# Reshaping the interface of a minibinder against an HxlR-type protein

The starting design was a 78-residue helical minibinder, set against an HTH hxlR-type domain-containing protein from Hyphomicrobiales. All structures and effects on binding were computed, not measured.

Target sequence: MFDFCSSMTEEQDGRARELIERAAAKWPLRILHVLSDAGAPLRFSRLMERVEGISQKVLTQTLRTLERDGLVIRTLYPQVPPRVEYELTPLGHDLLMQVVSLWRWIVEHLDDFDARKAVKLTAARG

Starting binder: MSEEFERLKKKFLKKVSKYLKENGDKLSKERLKYLKGMIERIIAFYRQQFESGKKDAEEIEAAFLFLLRRVKKFVKSQ

The predicted pose of the binder on its target:
Amino acid sequence: MFDFCSSMTEEQDGRARELIERAAAKWPLRILHVLSDAGAPLRFSRLMERVEGISQKVLTQTLRTLERDGLVIRTLYPQVPPRVEYELTPLGHDLLMQVVSLWRWIVEHLDDFDARKAVKLTAARG
Amino acid sequence: MSEEFERLKKKFLKKVSKYLKENGDKLSKERLKYLKGMIERIIAFYRQQFESGKKDAEEIEAAFLFLLRRVKKFVKSQ
């Protein structure tokens, strides 16, 4: 673990922090989750309905960021009127899995997050 | 290496097939086509991850279990 962290370049570390922050942020995470649970690609209006409380401005901005990061793909269907739909990419699916796994681990250990239960890794050090 | 990935893939697809036989009557042809395409694209991604060393066999198995949960939600969400 420490070797991994110390082996990262400053640029890699900065980029990773940005992506982790976005993956854990309220609106990006809820959008990824809604798209994961959807039975089909979703139009903007359907996303607005399912991501309760999000404004149109925030949804637009967040989708642009998620698309730029390769986590969501936007598809234009050439019809009249034109239809635009959003869905997870495989990378977005996999990133969501990583975040959900961490969330599950935390929830499963909620009772353990207590200084009164802390145990040293070594019993004695001279 | 590809042999171990194919084993895990076959195990996953067997579970999907069983679930669809038991629960898939409600899926339209269009939704089934989308589901199959989604699964294919994600399997291709997992294969690339395994072949590149970014995921080992244990991680691939966990990834397929997560995908199976998503498949089940897809089928139930009608």
């Amino acid at each position: 673990m420490f070797d991994f962290c110390s082996s990262m370049t400053e640029e890699q570390d900065g980029r990773a922090r940005e992506l982790i922050e976005r993956a854990a942020a309220k609106w990006p995470l809820r959008i990824l989750h809604v798209l994961s649970d959807a039975g089909a690609p979703l139009r903007f209006s359907r996303l607005m309905e399912r991501v309760e409380g999000i404004s149109q401005k925030v949804l637009t901005q967040t989708l642009r960021t998620l698309e730029r990061d390769g986590l969501v793909i936007r598809t234009l269907y050439p019809q009249v009127p034109p239809r635009v739909e959003y869905e997870l990419t495989p990378l977005g699916h996999d990133l969501l899995m990583q975040v959900v796994s961490l969330w599950r681990w935390i929830v499963e250990h909620l009772d353990d997050f207590d200084a009164r239960k802390a145990v040293k890794l070594t019993a004695a050090r001279g | 290496m590809s042999e171990e990935f194919e084993r895990l893939k076959k195990k996953f697809l067997k579970k999907v097939s069983k679930y669809l036989k038991e629960n898939g009557d409600k899926l339209s042809k269009e939704r089934l086509k989308y589901l199959k395409g989604m699964i294919e694209r994600i399997i291709a991604f997992y294969r690339q991850q395994f072949e590149s060393g970014k995921k080992d066999a244990e991680e691939i198995e966990a990834a397929f279990l997560f995908l199976l949960r998503r498949v089940k939600k897809f089928v139930k969400s009608q």

The binder presented its second and third helices to the target. From helix 2, Tyr34 lay on the target's Gly39–Pro41 loop and joined Arg41 in bonding to target Glu87, while Ile42 and Phe45 met the target helix around Pro90. From helix 3, Phe66 and Leu67 rested against target His93, Arg70 linked that histidine to target Ser36, and Lys73 paired with target Asp37.

Each mutant was made from, and compared with, the best design up to that point, called the template.

## 1. F45Y and K73R

Predicted affinity increased with F45Y and K73R. Tyr45 kept the phenylalanine's packing against target Pro90, Leu91 and Asp94, and its hydroxyl added a hydrogen bond to Asp94. Arg73 preserved the lysine's positive charge and its salt bridge to target Asp37. Either substitution could have supplied the gain, and both entered the template.

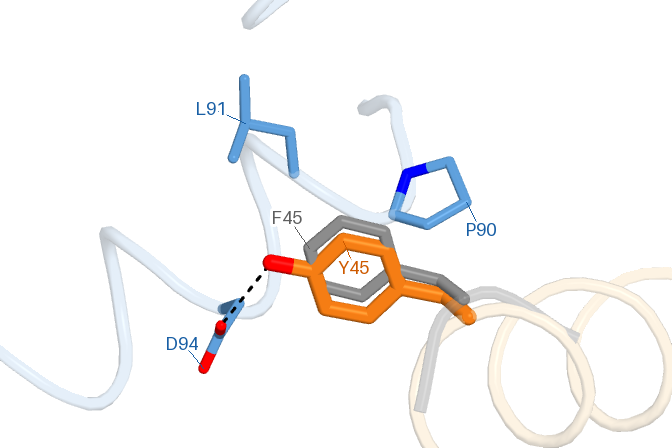
F45Y, with the old side chain in gray, the new one in orange, and target Pro90, Leu91 and Asp94 in blue. In every panel, a dashed line is a polar contact in that particular model; the discussion ignores those that don't recur across predictions.

## 2. Y34F and R70Y

Combining Y34F with R70Y gave a far poorer predicted binder, which could not be placed reliably on the target. Phenylalanine lacks the hydroxyl that Tyr34 had offered target Glu87, and tyrosine probably could not reproduce Arg70's hydrogen bonds to target Ser36 and His93. Neither substitution was kept.

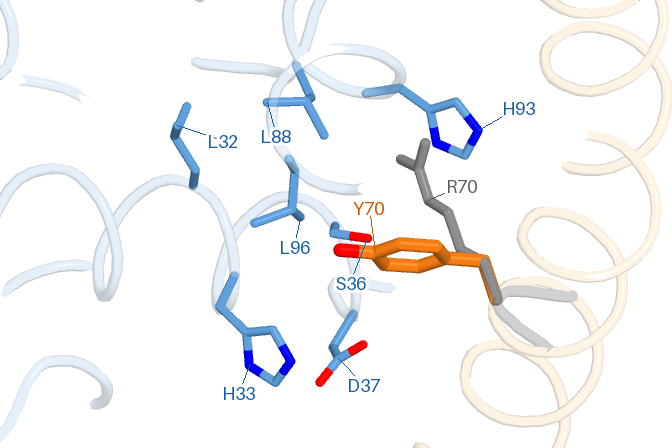
R70Y, laid onto the template's pose, near target Ser36, Asp37 and His93.

## 3. I42H

I42H was predicted to diminish binding sharply and was dropped. Histidine still lay against target Pro90 and His93, as isoleucine had, but binder Tyr46 and Arg70 lost their hydrogen bonds to His93, with Arg70 now packing against it instead. A polar ring in this position may have disturbed the neighboring network.

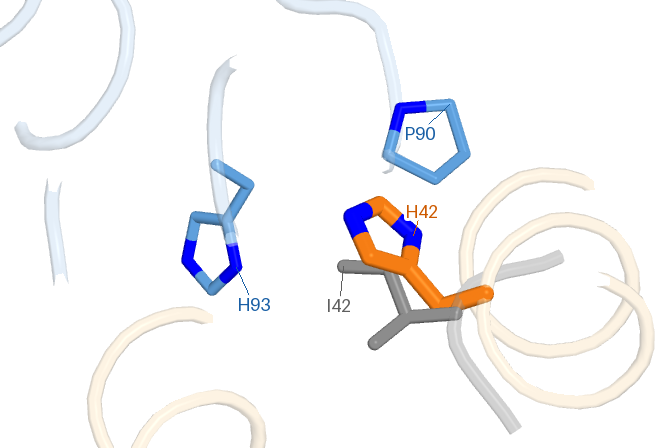
I42H beside target Pro90 and His93.

## 4. R41F and Y45K

With R41F and Y45K, the design was much less likely to bind, by the model, and the template stood. No dependable complex emerged, so only the old contacts offered clues. Phenylalanine could not replace Arg41's salt bridge to target Glu87. Lysine might have suited target Asp94 in charge, but it lacked the ring that had covered Pro90 and Leu91.

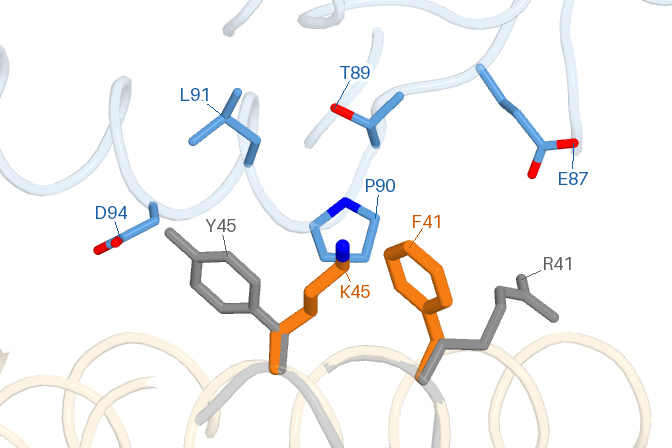
Y45K and R41F, superimposed on the template's pose, with target Glu87, Pro90, Leu91 and Asp94.

## 5. Y45M and R73S

Predicted affinity fell steeply for Y45M with R73S, and the binder's position became uncertain. Methionine offered neither the flat ring of Tyr45 nor its hydroxyl for target Asp94, while short, neutral serine gave up the salt bridge to target Asp37. The two effects could not be separated, and both substitutions were discarded.

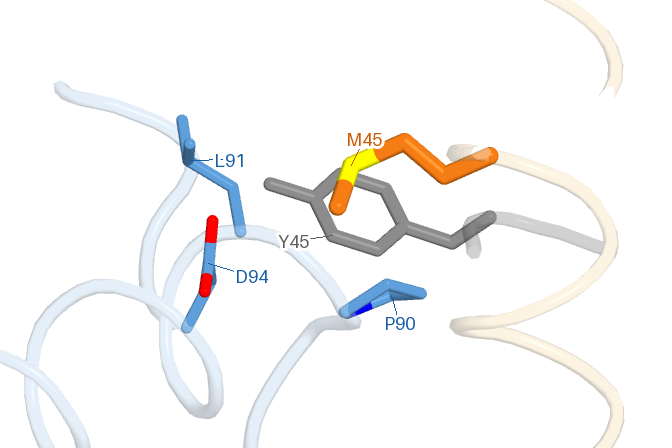
Y45M alongside target Pro90, Leu91 and Asp94.

## 6. Q49N

Q49N was predicted to boost binding and joined the template. Gln49, on binder helix 2, had only grazed target Asp94, and asparagine, shorter by one methylene, made no consistent contact with the target. The contacts did not explain the gain.

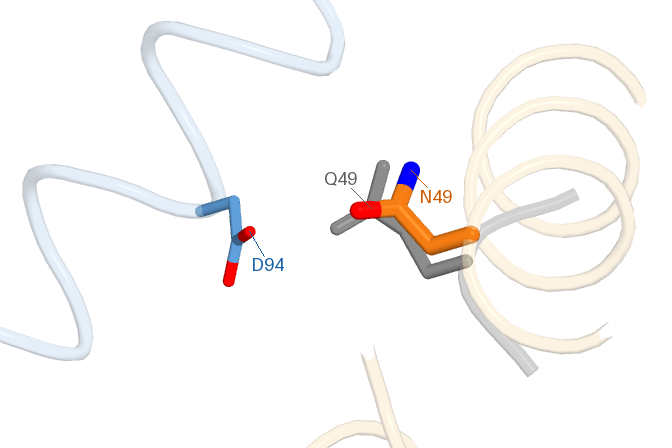
Q49N shown with target Asp94.

## 7. F74I

F74I produced a better predicted binder and was carried forward. Near the end of helix 3, Phe74 had leaned on target Gly39, whereas isoleucine touched Asp37 as well. Binder Arg31 also gained a hydrogen bond to the backbone of target Ala38. A smaller side chain may have let the binder settle more closely around this loop.

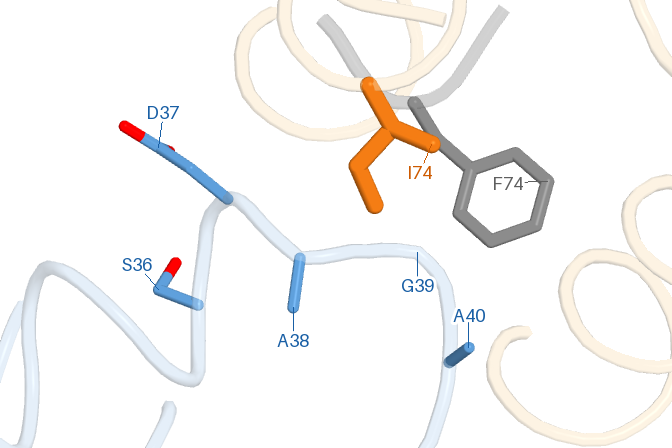
F74I next to the target stretch from Ser36 to Ala40.

## 8. Y34V and I42L

Together, Y34V and I42L greatly decreased predicted affinity and were set aside. Tyr34 had spanned target Gly39, Ala40 and Pro41 and hydrogen-bonded to Glu87, but valine reached only Ala40. Leu42 retained the packing against target Pro90 and His93. Helix 3 contacts shifted too: Phe66 met target Val100, Leu67 left His93, and Arg70 moved its packing from Ser36 to His93. Reduced coverage of the loop was a plausible cause, though leucine may have contributed.

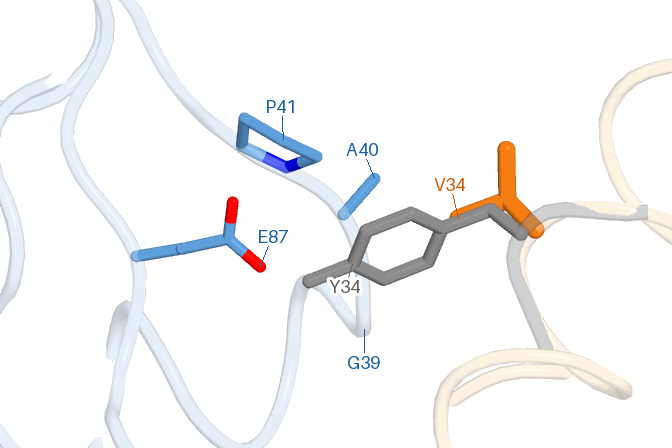
Y34V with target Gly39, Ala40, Pro41 and Glu87.

## 9. R31S

By the model, R31S made binding far less likely, leaving no trustworthy placement. From helix 2, Arg31 had hydrogen-bonded to the backbone of target Ala38 and rested on Ala40. Serine was presumably too short to do either, and any relief of repulsion from nearby target Arg50 did not compensate. Arginine stayed.

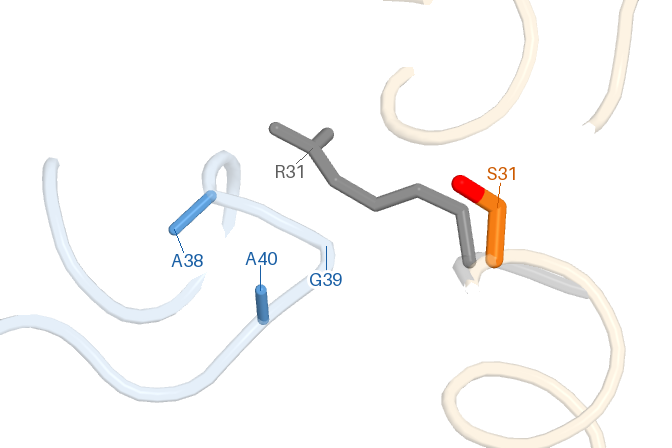
R31S, overlaid on the template's pose, by target Ala38, Gly39 and Ala40.

## 10. Y34V and R41I

The mutant carrying Y34V and R41I was a much poorer predicted binder and was not retained. Its orientation on the target was unresolved. In the template, Tyr34 gave target Glu87 a hydrogen bond and Arg41 gave it a salt bridge, so short hydrocarbon side chains probably deprived that carboxylate of its binder partners.

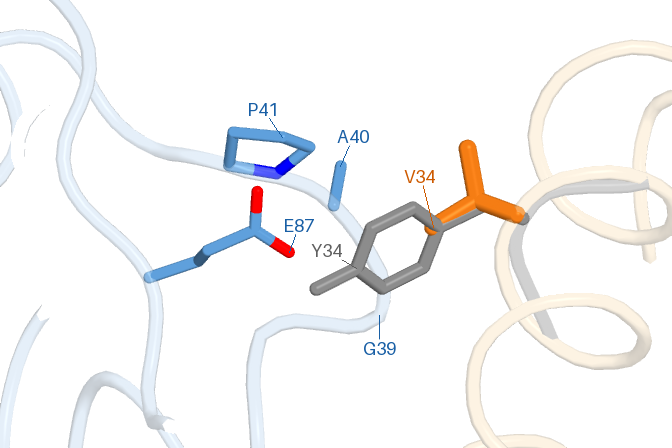
Y34V, placed in the template's pose, near target Gly39, Ala40, Pro41 and Glu87.

## 11. R70T

A large decrease in predicted affinity followed R70T, so the template kept arginine. Threonine touched target Pro90 but made none of Arg70's hydrogen bonds to Ser36 and His93, and binder Leu67 lost contact with that histidine. Arginine's length and branched, hydrogen-donating tip seemed well suited to bridging these two target helices.

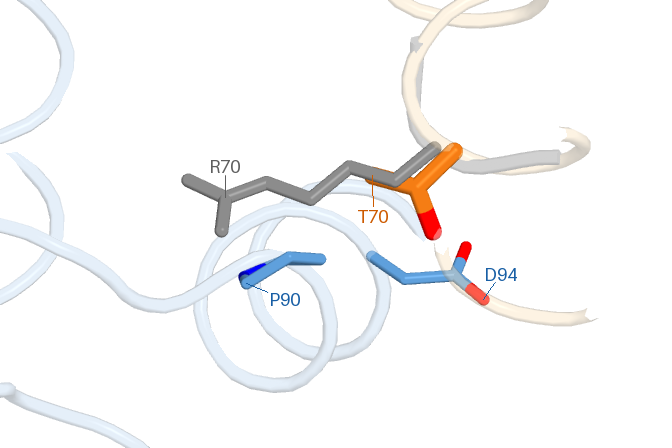
R70T, with the old binder laid onto the new pose, near target Pro90 and Asp94.

## 12. I74N

I74N left predicted affinity about the same and was not adopted. Asparagine stayed against target Gly39 and exchanged isoleucine's packing at Asp37 for hydrogen bonds to the backbone of Ser36 and Asp37. Binder Ser77 also bonded to the Asp37 backbone, but Tyr34 lost its hydrogen bond to target Glu87, as did Arg70 to the side chain of target Ser36. Gains and losses may have canceled.

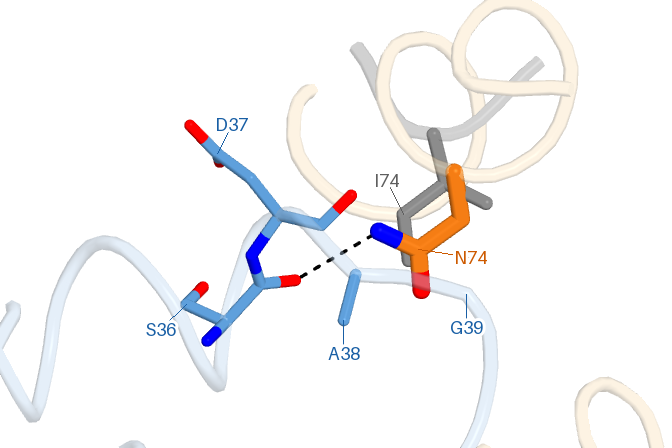
I74N beside target Ser36, Asp37, Ala38 and Gly39.

## 13. Y45F

The reversion Y45F was about as likely to bind as the template, by the model, and Tyr45 remained. Phenylalanine covered target Pro90, Leu91 and Asp94 as before, lacking only the hydrogen bond to Asp94. The hydroxyl therefore appeared dispensable here. That hinted at a role for K73R in the first mutant, although it was not tested alone.

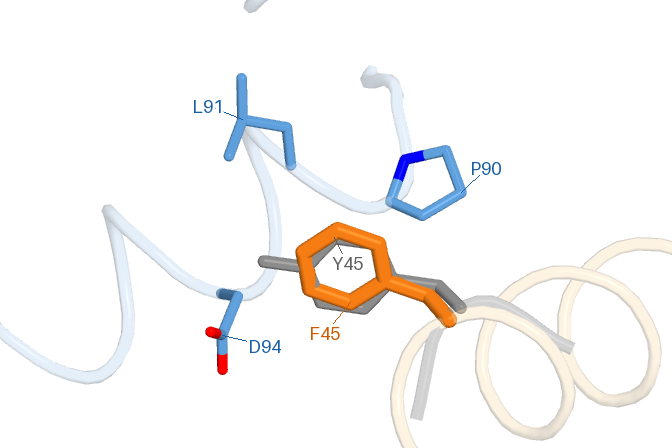
Y45F against target Pro90, Leu91 and Asp94.

## 14. F66A

F66A was predicted to weaken binding severely and yielded no credible arrangement of the complex. The ring of Phe66 had lain across target His93 and Met97, and a methyl group probably left that surface uncovered. The template was unchanged.

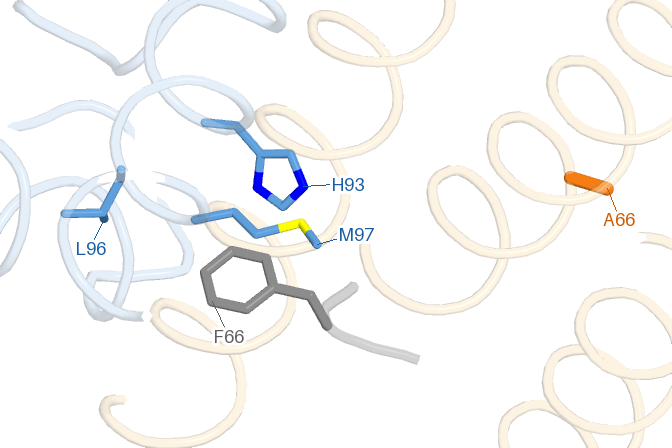
F66A, superimposed on the template's pose, with target His93, Leu96 and Met97.

## 15. I42L and A63V

Pairing I42L with A63V made a far poorer predicted binder, which was rejected. Leu42 still met target Pro90 and His93, and Val63 pressed on Met97, which alanine had only brushed. Nearby binder residues changed partners, however. Tyr46 lost its hydrogen bond to target His93, Leu67 its packing there, and Arg70 its bond to the Ser36 backbone. New contacts with target Asp94, Val100 and Asp37 apparently did not make up for this.

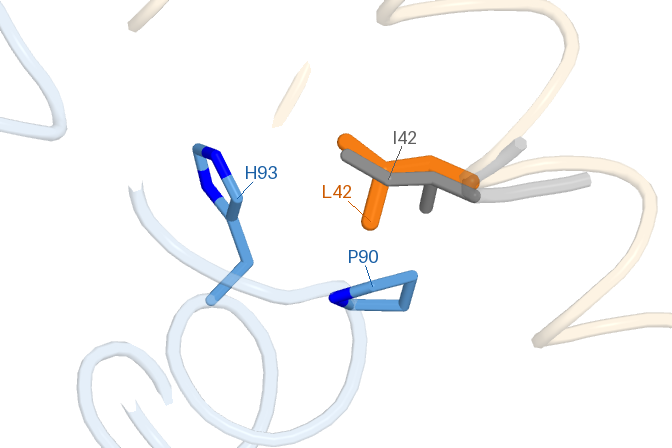
I42L next to target Pro90 and His93.

## 16. Y45V and R70F

Predicted affinity dropped heavily with Y45V and R70F, and neither was kept. The binding geometry was too uncertain to interpret. Valine likely covered less of target Pro90 and Leu91 than tyrosine had, and a phenyl ring could not donate arginine's hydrogen bonds to target Ser36 and His93.

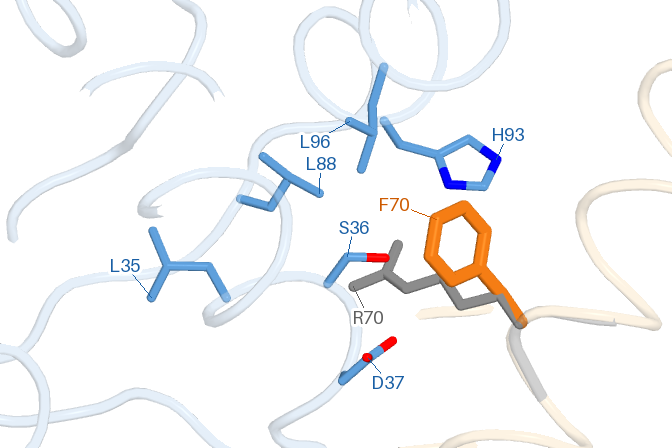
R70F, overlaid on the template's pose, among target Ser36, Leu88, His93 and Leu96.

## 17. D25G

D25G had little effect on predicted binding, and the template kept aspartate. Neither residue made lasting contact with the target from this position on helix 1, which probably explained the tolerance.

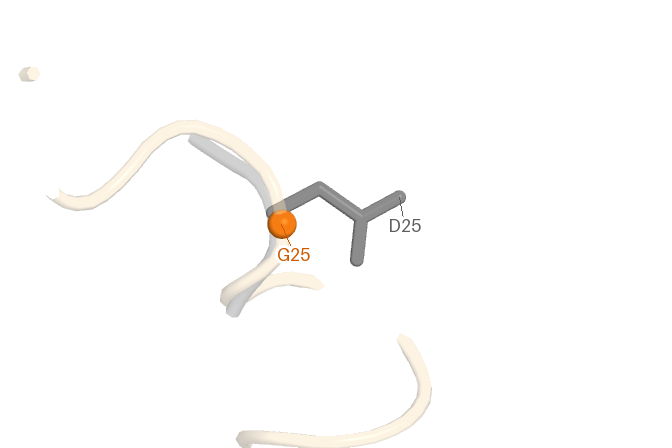
D25G, with no target residue close enough to be drawn.

## 18. A62P

With A62P, predicted affinity was essentially unchanged. Alanine and proline alike only skimmed target Met97. Proline often disrupts helices, but it may have been tolerated here because it sat early in helix 3. It was not carried forward.

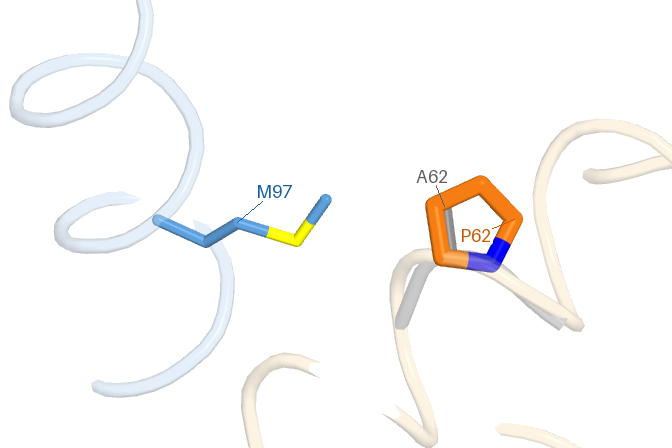
A62P near target Met97.

## 19. A63V and R73N

A63V with R73N was much less likely to bind, by the model, and the template held. Val63 made fuller contact with target Met97, while neutral Asn73 lost the salt bridge and scarcely reached target Asp37. Binder Phe66 and Arg70 gained packing with target Val100 and His93, respectively, but Arg70 lost its hydrogen bond to the Ser36 side chain. The lost charge, the added bulk or both could have been responsible.

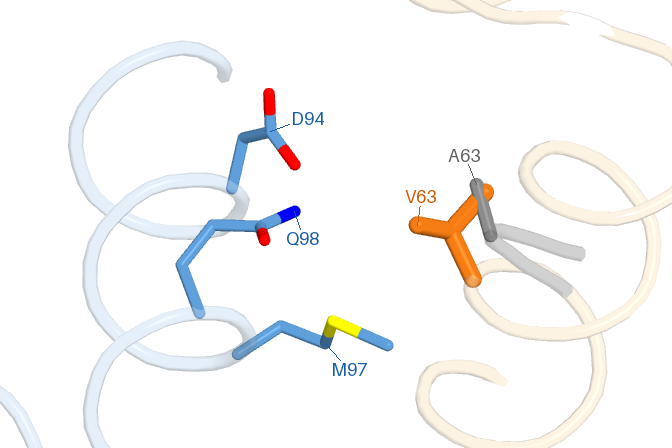
A63V with target Asp94, Met97 and Gln98.

## The final design and what the target favored

The best design was mutant 7, which carried F45Y, Q49N, K73R and F74I. It was a far better predicted binder than the starting design, with a confidently modeled interface.

Final binder: MSEEFERLKKKFLKKVSKYLKENGDKLSKERLKYLKGMIERIIAYYRQNFESGKKDAEEIEAAFLFLLRRVKRIVKSQ

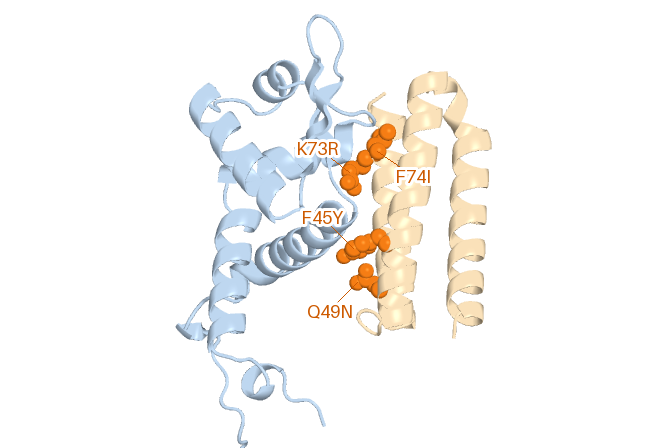
The final complex, with the target in pale blue, the binder in pale orange, and side chains that differ from the start as orange spheres.

Single substitutions gave the clearest guidance. The predictions favored long hydrogen-bond donors at binder positions 31 and 70, with Arg31 reaching the backbone of target Ala38 and Arg70 bridging target Ser36 and His93. They also favored nonpolar packing around that histidine, from aliphatic Ile42 and aromatic Phe66. At binder position 74, isoleucine was preferred to the bulkier phenylalanine, and asparagine served about as well. At position 49, asparagine was preferred to glutamine for no evident reason.

Paired substitutions suggested, less firmly, keeping Tyr34 over the target loop, Arg41 opposite target Glu87, a positive charge at 73 opposite target Asp37, and an aromatic ring at 45, with or without its hydroxyl, over target Pro90 and Leu91.

The predictions disfavored shortening these anchoring side chains, replacing the interface arginines with neutral residues, or placing histidine at 42. Even Leu42 and Val63 deserved caution, since each appeared only in double mutants with much lower predicted affinity, where local packing survived but neighboring contacts shifted.